Redesigning a nanobody against an NAD(P)-dependent oxidoreductase

The target was an NAD(P)-dependent oxidoreductase from Pseudomonadota, or possibly one domain of it. Its site combined a largely hydrophobic helical face, an extended stretch near the N-terminus and several nearby loops.

Target sequence: MRTIVFLGTGASTYIDVEAAERLGIRVRTVRGYGDRTIAEHAFALILASACHIAKMDRELRRGIWETPVGMELAGKRLGVIGTGGTGREVVKIAAAFGMEVVTWSRSAPPEDLPGTRVSLEELLATSDFVPLHLALNDATRGMLGRSQLEQMRPGAMLINVARAALVDEAALIDRLKSGHIAHAALDVFGQEPLPAGHPLTLLDNVTLTSHAAFKTREAMARLLSDGFDLLREDLRAVSRQST

Starting nanobody (VHH, 126 residues): QVQLQESGGGLVQAGGSLRLSCAASGGDVEIQQMAWFRQAPGKAREFAAGINWLDDSTDYEDSVKGRFTISRDNAKNTMYLQMNSLKPEDTAVYYCAAFVIEEDKATGELVVYVYWGKGTQVTVSS

A model of the two together, with the target as the first chain:
Amino acid sequence: MRTIVFLGTGASTYIDVEAAERLGIRVRTVRGYGDRTIAEHAFALILASACHIAKMDRELRRGIWETPVGMELAGKRLGVIGTGGTGREVVKIAAAFGMEVVTWSRSAPPEDLPGTRVSLEELLATSDFVPLHLALNDATRGMLGRSQLEQMRPGAMLINVARAALVDEAALIDRLKSGHIAHAALDVFGQEPLPAGHPLTLLDNVTLTSHAAFKTREAMARLLSDGFDLLREDLRAVSRQST
Amino acid sequence: QVQLQESGGGLVQAGGSLRLSCAASGGDVEIQQMAWFRQAPGKAREFAAGINWLDDSTDYEDSVKGRFTISRDNAKNTMYLQMNSLKPEDTAVYYCAAFVIEEDKATGELVVYVYWGKGTQVTVSS
């Protein structure tokens, strides 16, 4: 009996495909099923941070009534790091909010992508919001270290729905404590589950979600539908070979 | 690990009916979708009918639409296939399949696993 395995993005990064096929396991890659879901979660975090939603929700449950000053997205600069499938969806949403979009990517972005491609240094120095949408590899690990975080415009916000290891966490915590980075919105962490008492949970200028950016009914339905299609294609191909 | 046990196959005359069952057991995994596939002698395994385990939405291959009805019993973790107006072309081994989405602990990526039953023979005589 064969088990057919369908993987998310980057199957070759996480599984030895040749070893799996020698064992009779079919490994297929499904791409893009979560792109819109993750992009929407990134904007949920941006809006929650800009409007202090998580802070007010915590405070109201404790009987504290305060009305902090929020920030409109319109006219603000969004510096999108990474222009793959998720980053492209983020750029599209940003246009609808009337944001000014700049992007950075290692490879040239799709020709029809709105926004202006700039250097990483210019992106960091000029952006009000900096969402991360990069795959983790040896070239991107720690790419936002202490030096890069210090280059961020004073009062900027960092949004990470990609991989925790893209950012130097200790340096990020230092910049949040000083107020140089006004806010961080994080869905991913170096240790998951996030330990009780973790320094990030003690900061008032963070918004935290529990690695949920990929997880919607719609993303899971697309993953299943695409997996079904791949399975049916594979079964038809076996029939042609057998005859 | 999910285990699937089909039952209800057999021999029936054309125009007759059969009801297949697939009981799912084992593991802590949450099934997302189940389906029936069938394999006629000398042919590839093909999709027949599927049911979403969350919202009960169904899908049917055109050749069985209107004759086959897929359903489930949540309490028993069991899927059914009611096969009516059977034709000799429906003769096949019928396989239950369960689709499970799991999070890969090493990467955090979603993975779809397909688990198969051993199959049950349906033979429709003319």

Numbering is sequential along each chain and follows no antibody scheme. All structures and outcomes here were computed rather than measured, so read every change in binding as a prediction.

At the start, binder framework residues F37 and F47 joined CDR3 residues F99 and I101 against the helical face around target L224 and F228. Further along CDR3, the binder backbone hydrogen-bonded to target I4, F6 and G8. Each step made swaps in the parent sequence, meaning the best design up to that point.

1. After T58I and G108R, the binder was predicted to bind tighter. Binder G108 had made no steady contact, whereas arginine formed a salt bridge with target E192 and leaned against target H211. Binder position 58, in CDR2, had no steady contact before or after, so the new charge pair was the likelier cause, even though binder E109 lost its bridge to target R163. Both swaps entered the parent sequence.

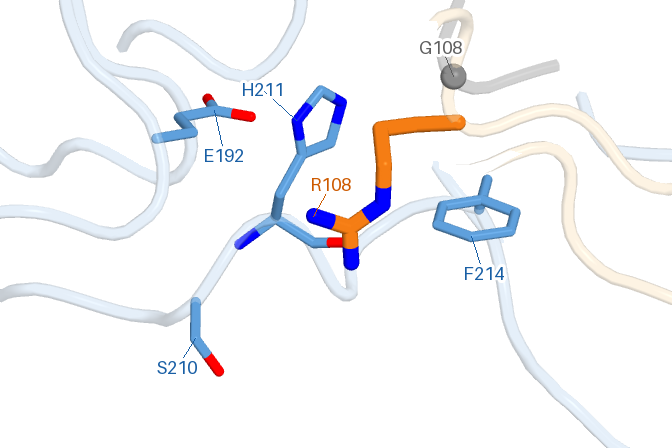
G108R with target E192, H211 and F214, showing the old side chain in gray, the new one in orange and target residues in blue. These views use one predicted model apiece and draw its polar contacts as dashes; the description keeps to bonds found in a majority of the models.

2. When we introduced D59N and R108S, what we saw was looser predicted binding. Serine still touched target H211 but, being short and neutral, could not keep the salt bridge to target E192. Binder position 59 lost only a faint contact with target R232, making the missing arginine the more plausible cause. The parent sequence stayed.

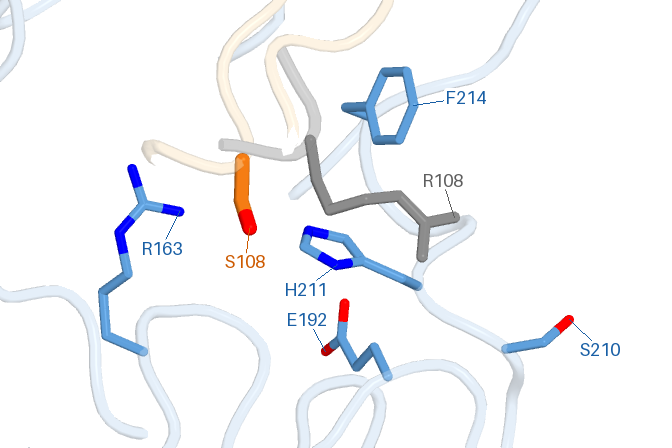
R108S with target R163, E192, H211 and F214.

3. With L110Y and Y115Q made, modelled binding was compromised. The bulkier tyrosine at binder 110 reached target K215 and M220 but lost the backbone hydrogen bond to target G8, while glutamine at 115 gave up contact with target R2. Either loss may have outweighed the added packing. Neither swap was kept.

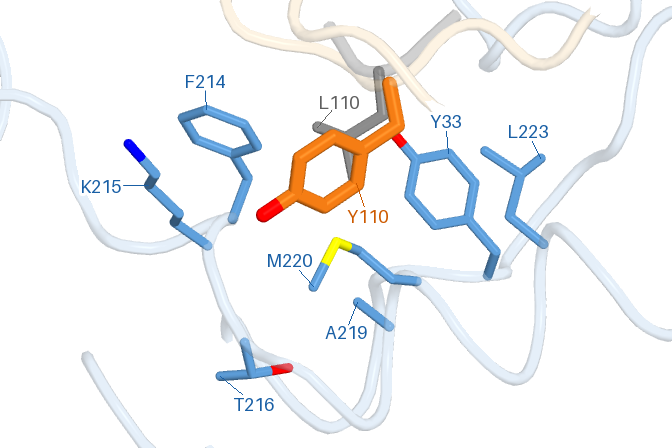
L110Y with target Y33, F214, K215, M220 and L223.

4. Q33F and Y113F yielded a binder predicted to be about equivalent to the parent sequence. In CDR1, phenylalanine turned glancing contacts with target L224 and F228 into proper packing. Binder F113, however, left target R2 and I4 and only grazed target Y14. A gain and a loss may have cancelled, and the parent sequence was retained.

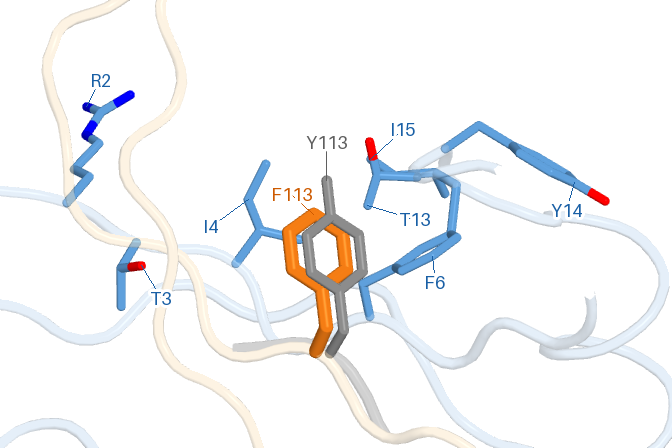
Y113F with target R2, I4, F6 and Y14.

5. The computed verdict on F99T and L110P was greatly worsened binding. Binder F99 had rested against target F228 and L231, while the small, polar threonine touched target L224 instead. Proline, which has no backbone NH, stayed against target F214 and L223 but lost the hydrogen bonds to target G8 and Y33. Removing an aromatic ring from a hydrophobic patch was plausibly costly, though this step could not separate the swaps. Both were dropped.

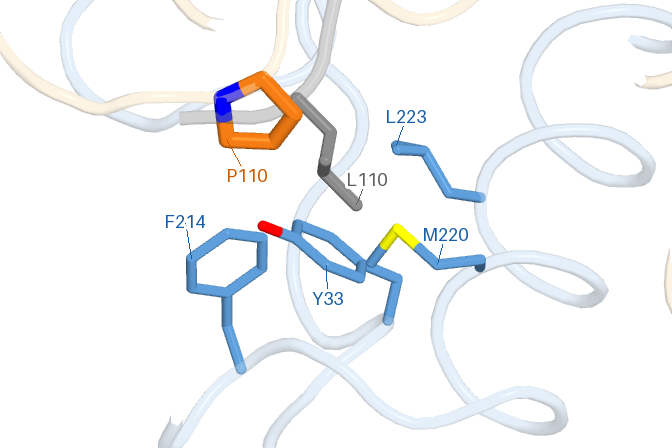
L110P with target Y33, F214, M220 and L223.

6. When R108M and E109Y were introduced into the parent sequence, predicted binding weakened. Methionine, long but uncharged, kept contact with target H211 and lost the bridge to target E192. Tyrosine at binder 109 traded target G8 and T9 for packing against Y14 and a hydrogen bond to R163. Those gains apparently did not cover the losses, and the pair was discarded.

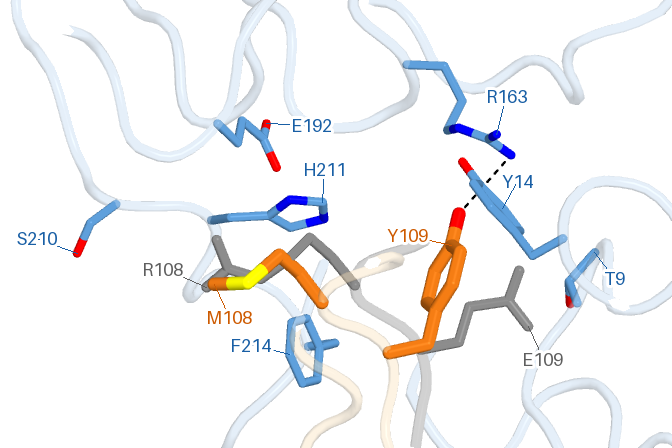
R108M and E109Y with target T9, Y14, R163, E192 and H211.

7. After L110F and V112I, the binder was expected to bind about as before. Phenylalanine preserved the backbone bonds to target G8 and Y33 and added contact with K215 and M220. Isoleucine gained packing against target F6 and L224 but lost a backbone bond to V5, and binder A44 left target V238 and S239. The extra hydrophobic bulk brought no evident net benefit, so the parent sequence stood.

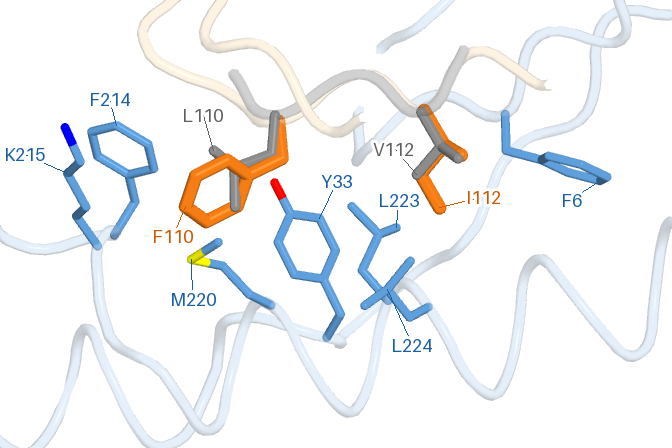
L110F and V112I with target F6, Y33, F214, M220, L223 and L224.

8. Introducing R108I and V111I gave looser binding in the model. Isoleucine at binder 108 touched target E192, H211 and F214, but a hydrocarbon cannot pair with a carboxylate as arginine does. Binder position 111 lay against target L7 either way, which pointed to the lost salt bridge as the main cost. Neither swap was carried forward.

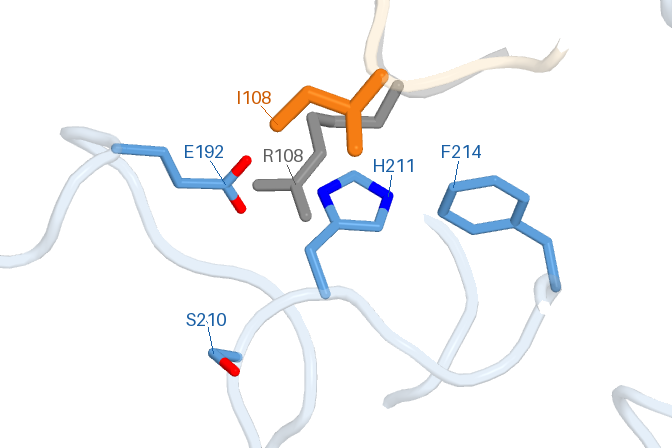
R108I with target E192, S210, H211 and F214.

9. Once R108V and Y113F were made, predicted binding was compromised. Valine contacted target H211 and F214 without bridging to E192, and the ring at binder 113 moved from target R2 and I4 to T3 and V5. Since Y113F had been part of a neutral pair in step 4, suspicion fell mainly on R108V. The parent sequence was unchanged.

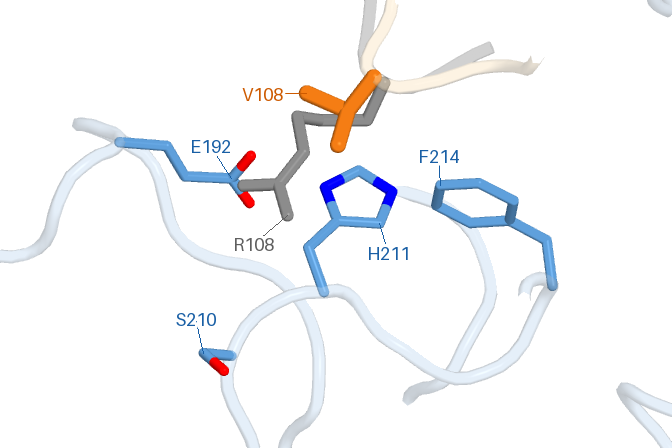
R108V with target E192, S210, H211 and F214.

10. Q32E and D104S, applied to the parent sequence, yielded a binder computed to be roughly its equal. Binder Q32 had sat against target L224, whereas glutamate only brushed M220 and L224, as might be expected of a charge beside hydrophobic residues. Serine at binder 104 lost a marginal contact with target Y14. These changes seemed to matter little overall, and neither was adopted.

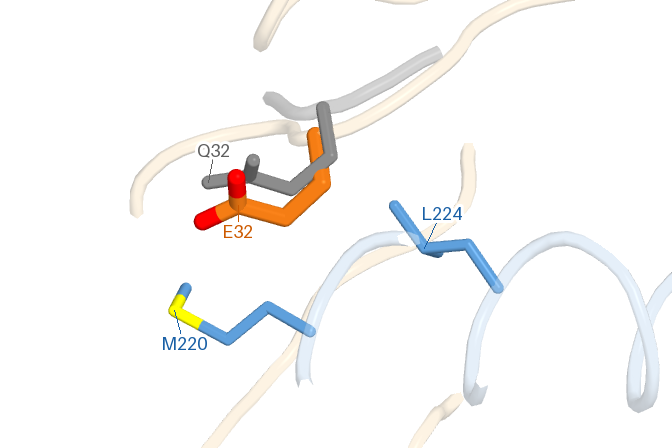
Q32E with target M220 and L224.

11. For F99I and E109Q, the verdict was worsened predicted binding. Isoleucine kept target F228 and gained L224 but, like threonine earlier, did not reach L231. Glutamine at binder 109 lost its hold on target G8 and T9, including a hydrogen bond to the T9 backbone. Hydrophobicity alone may not have been enough at binder 99, though either swap could have been responsible. Both were rejected.

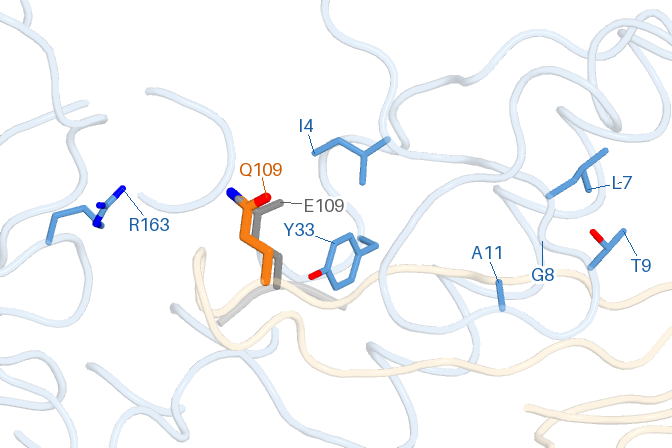
E109Q with target G8, T9 and R163.

12. When R108T and Y115N went into the parent sequence, modelled binding was weakened. Threonine hydrogen-bonded to target H211 but lost the bridge to E192, and asparagine at binder 115 lost contact with target R2. A neutral hydrogen bond seemed a poor substitute for the charge pair, although the missing tyrosine may also have counted. The parent sequence remained.

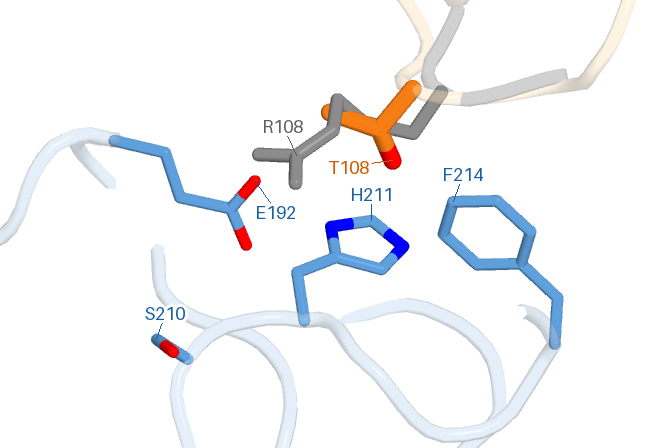
R108T with target E192, S210, H211 and F214.

13. After E103L and L110P, the binder was predicted to bind tighter. Leucine gave up a salt bridge to target K215 and settled against the rings of H211 and F214, which suit a nonpolar side chain. Proline again lost the backbone bonds, this time resting on target Y33 and F214. Binder I101 also gained target L223, and binder E109 bridged to target R163. Proline was thus tolerable here, suggesting that F99T had driven the drop in step 5. Both swaps joined the parent sequence, though neither could be credited alone.

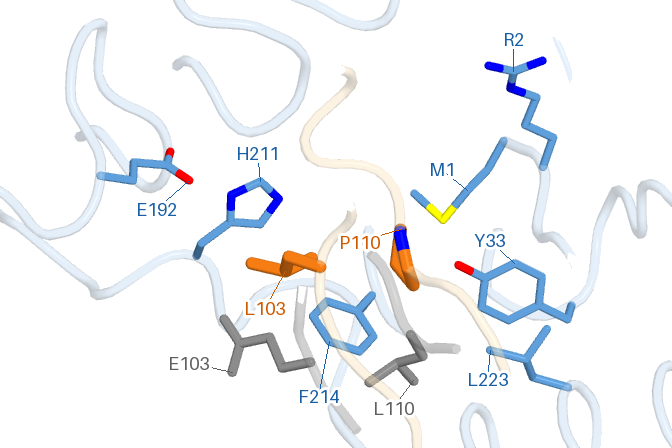
E103L and L110P with target Y33, H211, F214 and L223.

14. When we introduced V100T and Y113L, we saw tighter computed binding. Binder Y113 had by now only skimmed target I4, whereas leucine made a hydrophobic contact with the ring of target F6. Binder position 100 had no steady contact in either form, so leucine was the likelier contributor, although threonine could have influenced loop shape. Both were carried forward.

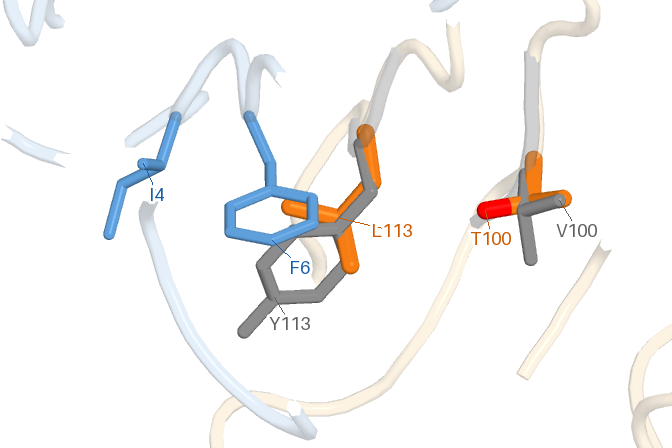
V100T and Y113L with target I4 and F6.

15. With Q32L and S57T made, predicted binding suffered. Leucine touched target L224 just as glutamine had, and binder position 57 still had no steady contact, so the local contacts did not explain the result. The whole binder shifted, taking its A44 off target V238 and its R45 off target L23. The swaps were dropped.

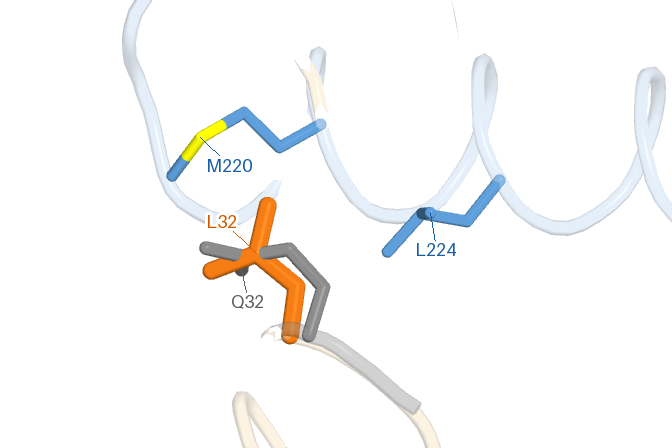
Q32L with target M220 and L224.

16. D104Q and V114I yielded a binder predicted to be much looser. Binder V114 had paired its backbone with target F6, while isoleucine paired with target T3 and reached L231. Binder position 104 merely exchanged a faint contact with target Y14 for one with I15. The pose moved, and binder F47 lost target R232. The larger side chain at 114 may have upset the backbone alignment. Neither swap was kept.

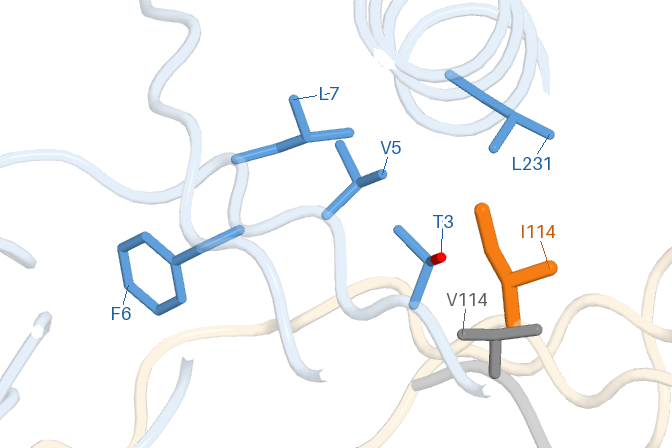
V114I with target T3, V5, F6 and L231.

17. The modelled verdict on D104Y and V111Y was much worse binding. Both binder positions had been at the fringe of the interface, and now Y104 lay against target I15 and Y111 against target V5 and L7. The binder shifted, however, and its A44, R45 and K105 lost their packing with target V238, L23 and Y14, respectively. Accommodating the large rings probably cost more than it gained. The parent sequence was retained.

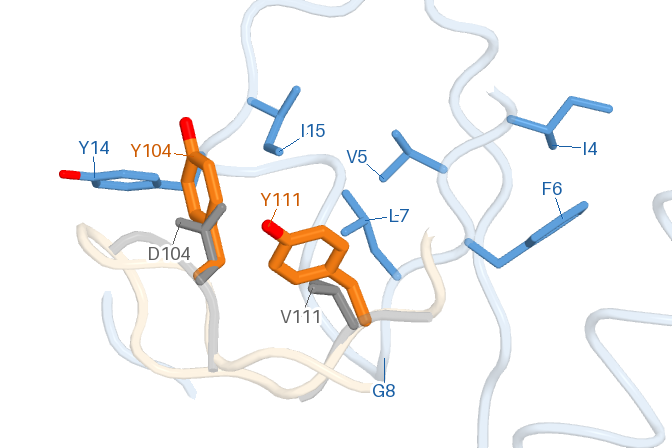
D104Y and V111Y with target V5, L7, Y14 and I15.

The best design came from step 14 and was predicted to bind far better than the start. It carried T58I, V100T, E103L, G108R, L110P and Y113L.

Final sequence: QVQLQESGGGLVQAGGSLRLSCAASGGDVEIQQMAWFRQAPGKAREFAAGINWLDDSIDYEDSVKGRFTISRDNAKNTMYLQMNSLKPEDTAVYYCAAFTIELDKATREPVVLVYWGKGTQVTVSS

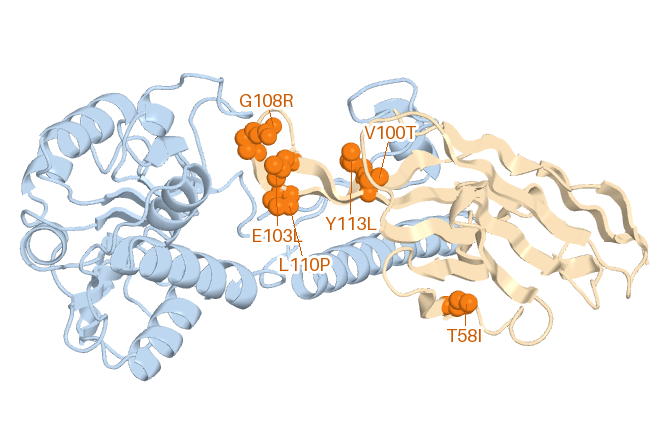
The whole final complex, with the target in pale blue, the binder in pale orange and side chains that differ from the start as orange spheres.

The final interface was modelled with confidence, and the predictions favored broad hydrophobic coverage of the target's helical face. Binder F37, F47 and F99 gathered around target F228, binder I101 covered target M220, L223 and L224, and binder E61 paired with target R232. An aromatic ring at binder 99, able to reach target L231, appeared preferable to smaller side chains.

Toward the loops, the predictions favored arginine at binder 108, opposite target E192. Every design that replaced it fared worse, although each carried another swap too. Leucine at 103 and proline at 110 were favored as a pair beside target F214. Along the target's N-terminal stretch, the preferred arrangement had binder L113 and Y115 against target F6, with a compact valine at binder 114 bonded to the F6 backbone.

The things to avoid, by these predictions, were removing the charge at binder 108, shrinking 99, putting small polar side chains at 115, and adding bulk around 104, 111 and 114. New local contacts did not improve predicted binding in any step where the binder's pose shifted.